Side-chain preferences of a nanobody modelled against MopA

The starting design is a 124-residue nanobody that sits against a mostly helical face of the molybdenum-pterin-binding protein MopA from Alphaproteobacteria, using all three CDR loops and part of its framework. All structures here are predicted, and effects on binding are computed from their interfaces, not measured.

Target sequence: MKDDLSVNKDISLRINLGTRPIFGHGKAKLLDAILVHGSISAAARKIGMSYRRAWLLTDAMNQDFKSPLIESSLGGKGGGGAKLTEEGIKVLNLFRSMEKKAQKSLINEKKLFSSFINFNDEE

Starting design: EVQLVESGGGVVQPGGSLRLSCAASGFYLSDYTMYWYRQAAGIERELIASIDSDGDTMNADSVKGRFTISRDNSENTMYLQMNSLRAEDTGLYYCVKPEEYTEEVWRSKNNFHWGQGTLVTVSS

Numbering is sequential along each chain and follows no antibody scheme. In CDR1, D31 forms a salt bridge with target K104, D31 and Y32 lie against target K100, and Y35 meets target L35. Framework L47 covers target L35 and V36. In CDR2, M58 rests among target D32, A33, V36 and K46, while D56 pairs with target K9 and K29. CDR3 follows the target from E86 to K100, where binder E100 makes another salt bridge.

The first mutant is E99M+F112Y, in CDR3. E99 has no stable contact with MopA, and F112 lies against target I89. The mutant ranks higher than the start, and both edits are carried forward. Y112 keeps the I89 contact and M99 finds no steady partner, while binder Y32 loses a hydrogen bond to target K100. These contacts do not explain the gain, and neither edit can be credited alone.

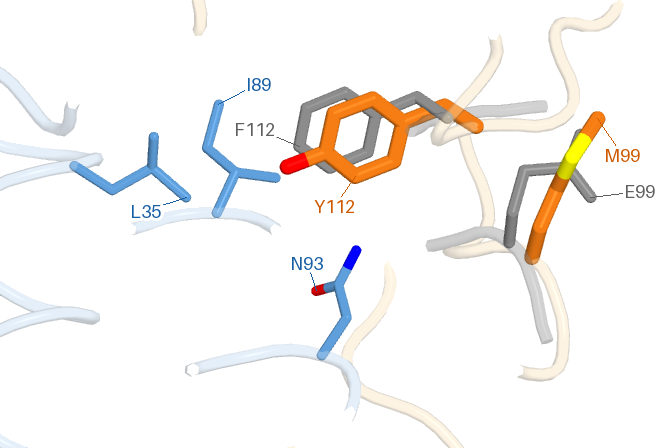
E99M+F112Y near target L35, I89 and N93, with old side chains in gray, new ones in orange and target residues in blue. Throughout, dashed lines are the polar contacts of just the one model drawn; some don't hold up in repeat predictions, and the text doesn't count them.

Y101I+N111L alters two more CDR3 residues: Y101, which here touches target K90 and L94, and N111, which touches target I89. The ranking is about level with the best design so far, and the pair is not kept. I101 meets target N93 and L94, and L111 meets I89 and K90, suggesting an even exchange of nonpolar contacts.

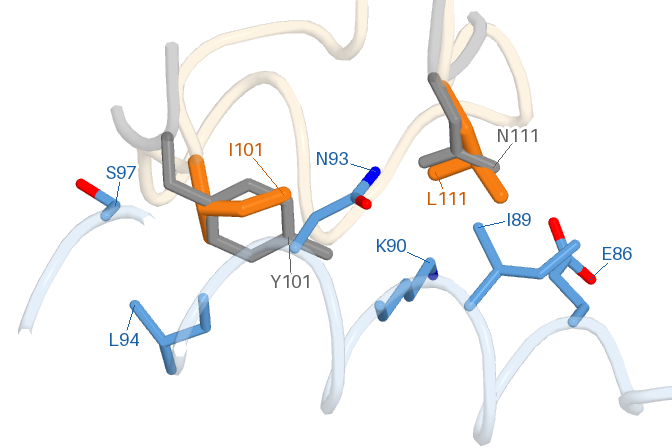
Y101I+N111L with target E86, I89, K90, N93, L94 and S97.

In N59D+P98A, the CDR2 asparagine being replaced grazes target V36 and H37, and the CDR3 proline grazes target N93. Predicted affinity is far lower. The mutant cannot be placed reliably on MopA. A new charge near V36 or a loosened CDR3 backbone could be responsible, but the two effects cannot be separated.

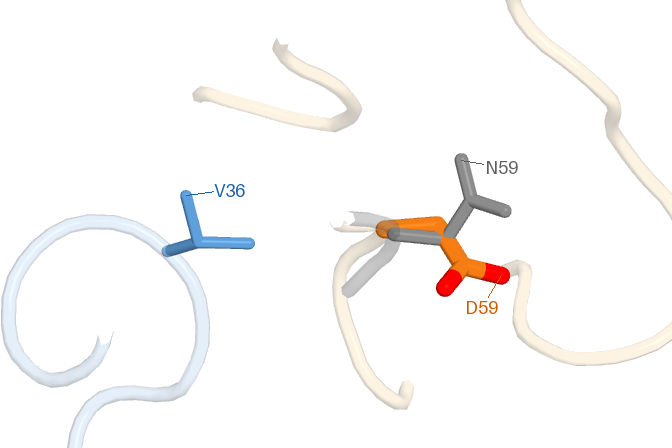
N59D beside target V36.

D54L replaces a CDR2 aspartate that lies against target K9 without forming a salt bridge. This mutant ranks better and becomes the best design so far. L54 still contacts K9, and leucine may suit the hydrocarbon stem of that lysine better than an unpaired carboxylate does.

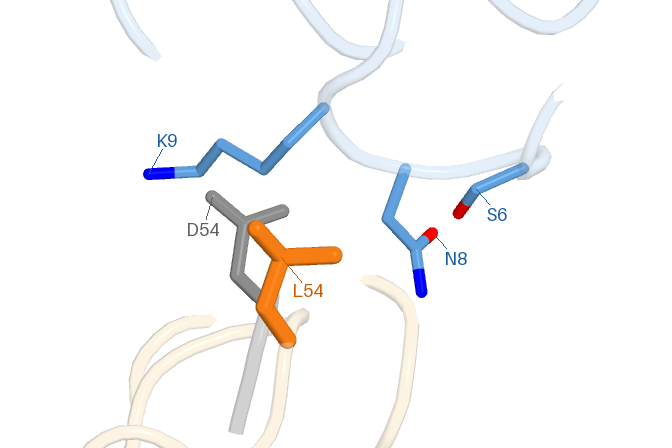
D54L with target S6, N8 and K9.

P98T changes only the proline that brushes target N93. The design ranks far lower, and no dependable binding position emerges. Both mutants lacking this proline fare badly, which suggests that its ring helps set the shape of CDR3.

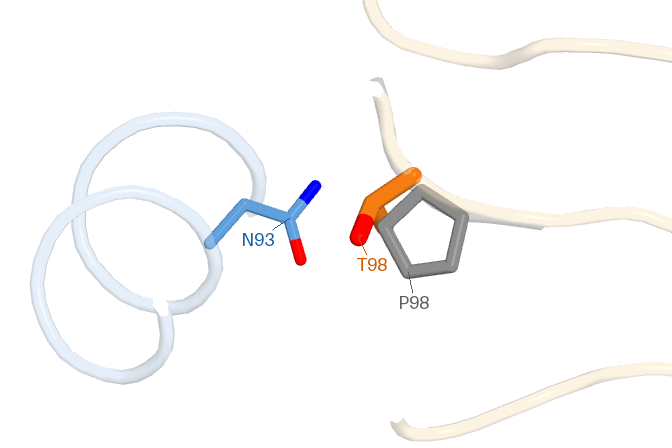
P98T beside target N93.

D31E lengthens the CDR1 acid that touches target K100 and pairs with K104. Predicted affinity is essentially unchanged, so D31 stays. Glutamate makes both of the same contacts, implying that the flexible lysines accommodate either length of acid.

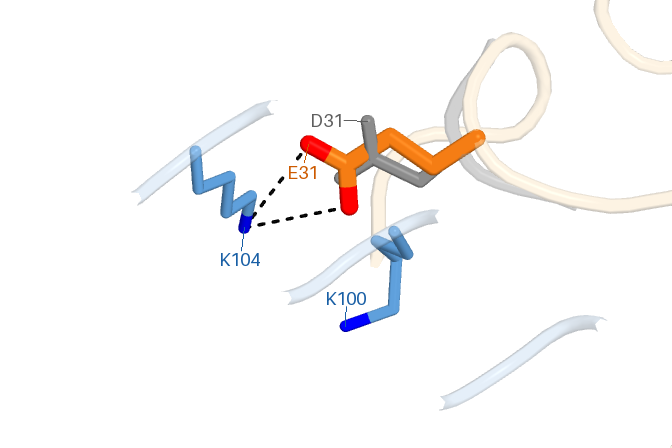
D31E with target K100 and K104.

M58W puts a large ring in place of the methionine lying among target D32, A33, V36 and K46. By the model, this mutant is far less likely to bind. Its placement is uncertain, plausibly because a rigid indole cannot fit a site that holds a slender, flexible chain.

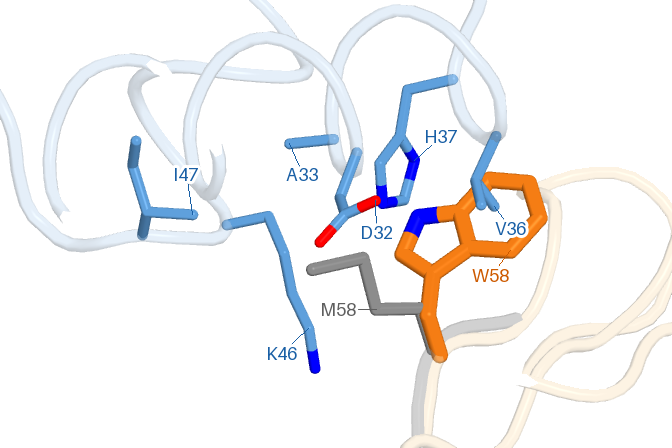
M58W laid onto the earlier design's pose, with target D32, A33, V36, H37, K46 and I47.

Y32K+R107E replaces a CDR1 tyrosine resting on target K100 and a CDR3 arginine in marginal contact with target K90. It ranks far worse than the best design so far, with no trustworthy complex to inspect. Repulsion between the new lysine and K100 is one possible cause, although the charge reversal in CDR3 may also matter.

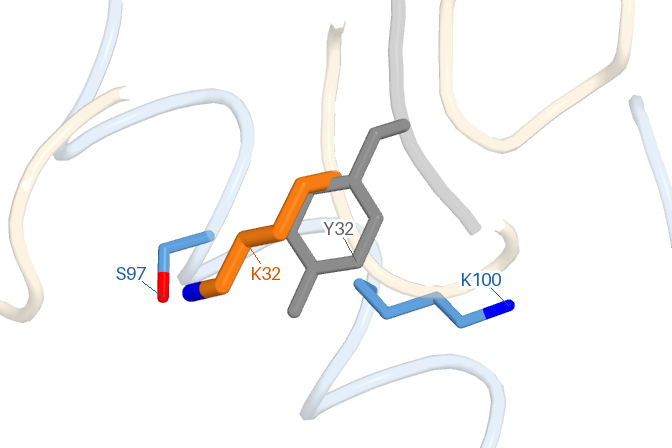
Y32K with target S97 and K100.

Y35N shortens the binder residue that leans on target L35. Predicted affinity falls sharply, and the nanobody has no well-defined position. A small polar amide probably cannot cover the leucine as the aromatic ring does.

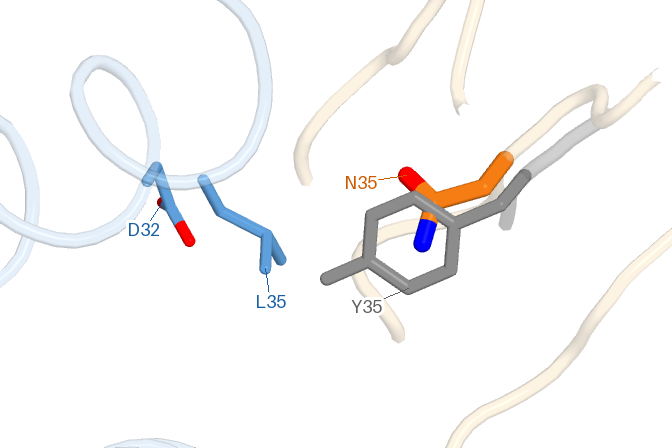
Y35N with target D32 and L35.

M58L gives the binder a branched side chain where methionine meets target D32, A33, V36 and K46. The mutant ranks far lower. Leucine reaches the same residues, but the backbone hydrogen bond between binder T57 and target K46 disappears. Taken with M58W, this suggests that hydrophobicity is not enough here and that the unbranched shape of methionine lets CDR2 seat closely.

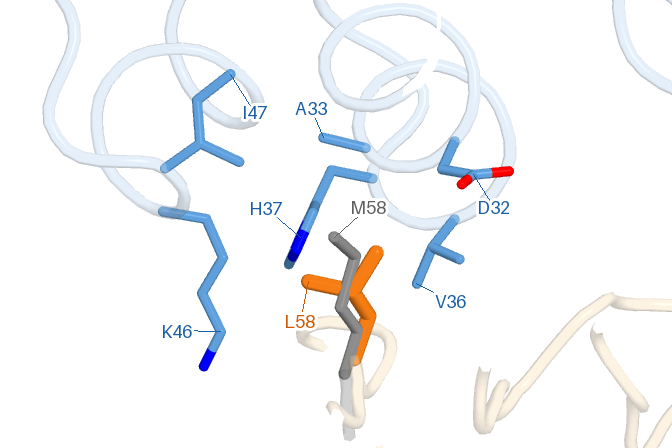
M58L with target D32, A33, V36, H37, K46 and I47.

S53G removes a CDR2 side chain that only skims target K9. The result ranks worse, and serine is retained. G53 makes no lasting contact with the target, and its added backbone freedom may make the loop less ordered.

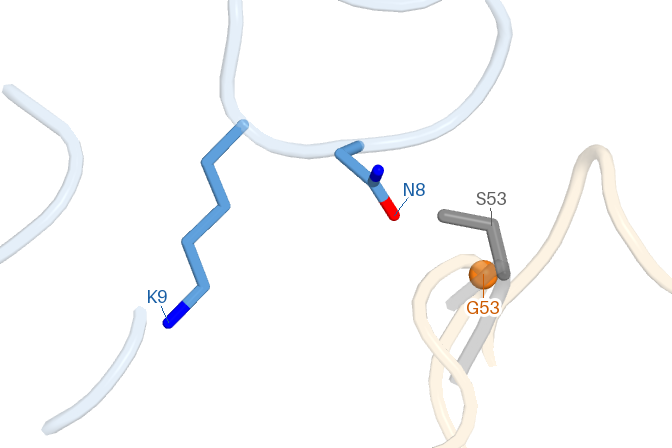
S53G with target N8 and K9.

S50W+S53L enlarges two CDR2 serines that lightly touch target V36 and K9, respectively. The model makes this design far less likely to bind and gives it no reliable orientation. Crowding is a reasonable explanation, though it cannot be assigned to either edit.

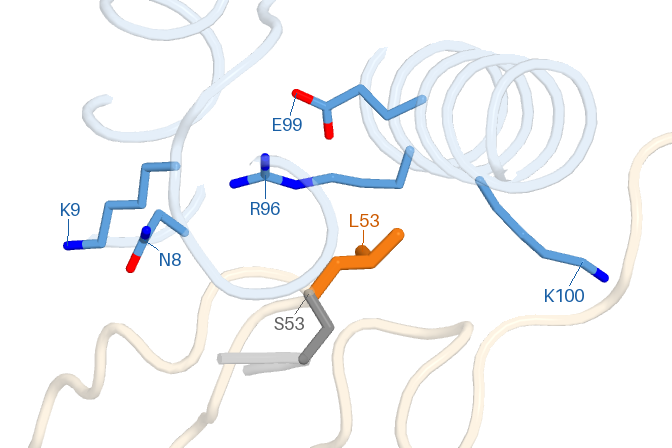
S53L with target N8, K9, R96, E99 and K100.

Y101I is now made alone, in a design where the tyrosine touches target N93 and L94. It ranks about the same and is not adopted. Isoleucine keeps both contacts, so an aliphatic side chain appears to serve as well as the ring in this background.

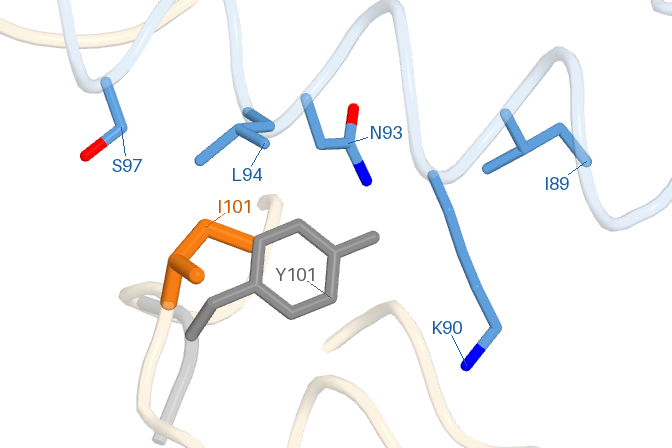
Y101I with target I89, K90, N93, L94 and S97.

W106L replaces a CDR3 tryptophan that lies against target K90 and L94 and has a backbone hydrogen bond to K90. Predicted affinity is far higher, making this the best design so far. L106 gives up L94 but keeps both interactions with K90. Elsewhere, binder P98 now presses against target N93, and binder N111 against target K90. The smaller side chain probably lets the rest of CDR3 settle closer to the helix.

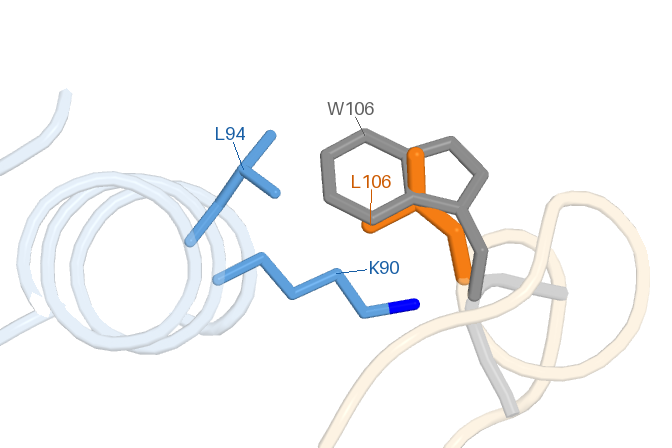
W106L with target K90 and L94.

Y101F removes the hydroxyl from a tyrosine that now contacts target K90, N93 and L94 and hydrogen-bonds to N93. The mutant ranks lower. F101 retains K90 and L94 but loses N93, as does binder P98. Binder L106 also parts from target K90, which instead forms hydrogen bonds with binder V105 and N111. The hydroxyl seems to secure this arrangement of the loop. Y101I may have been neutral because it was made in designs that lacked the bond from Y101 to N93.

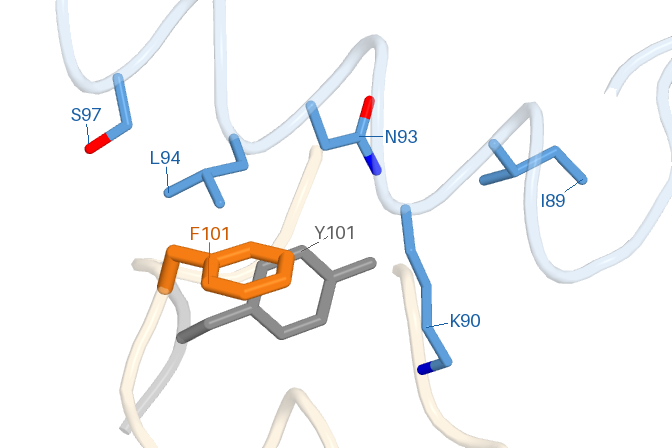
Y101F with target I89, K90, N93, L94 and S97.

The best design overall carries D54L+E99M+W106L+F112Y. It ranks far higher than the start, and its interface is predicted with confidence.

Final design: EVQLVESGGGVVQPGGSLRLSCAASGFYLSDYTMYWYRQAAGIERELIASIDSLGDTMNADSVKGRFTISRDNSENTMYLQMNSLRAEDTGLYYCVKPMEYTEEVLRSKNNYHWGQGTLVTVSS

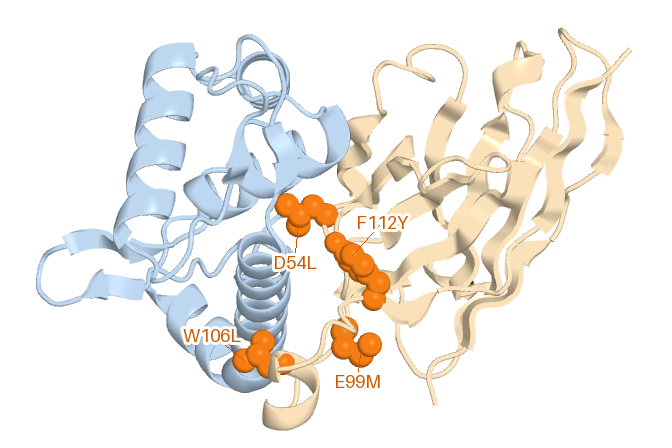
The whole final complex, with MopA in pale blue, the nanobody in pale orange and the side chains that differ from the start as orange spheres.

Along the MopA helix bearing I89, K90, N93 and L94, the predictions favor a closely fitted CDR3. That means proline at binder position 98, leucine in preference to tryptophan at 106 and, alongside that leucine, tyrosine at 101 to hydrogen-bond with target N93. Binder N111 and Y112 cover target I89, although Y112 and M99 are supported only as a pair. On the target patch around L35 and V36, the favored binder residues are an aromatic Y35 and a flexible, unbranched M58.

The target's lysines appear to accept both charged and nonpolar partners. Either acid at binder position 31 pairs with target K104, binder Y32 and E100 engage target K100, and leucine at 54 is preferred to aspartate beside target K9. The predictions argue against replacing P98, putting a bulky or branched residue at 58, a small polar one at 35 or glycine at 53. They also disfavor enlarging S50 and S53 together and making the combined charge changes at 32 and 107.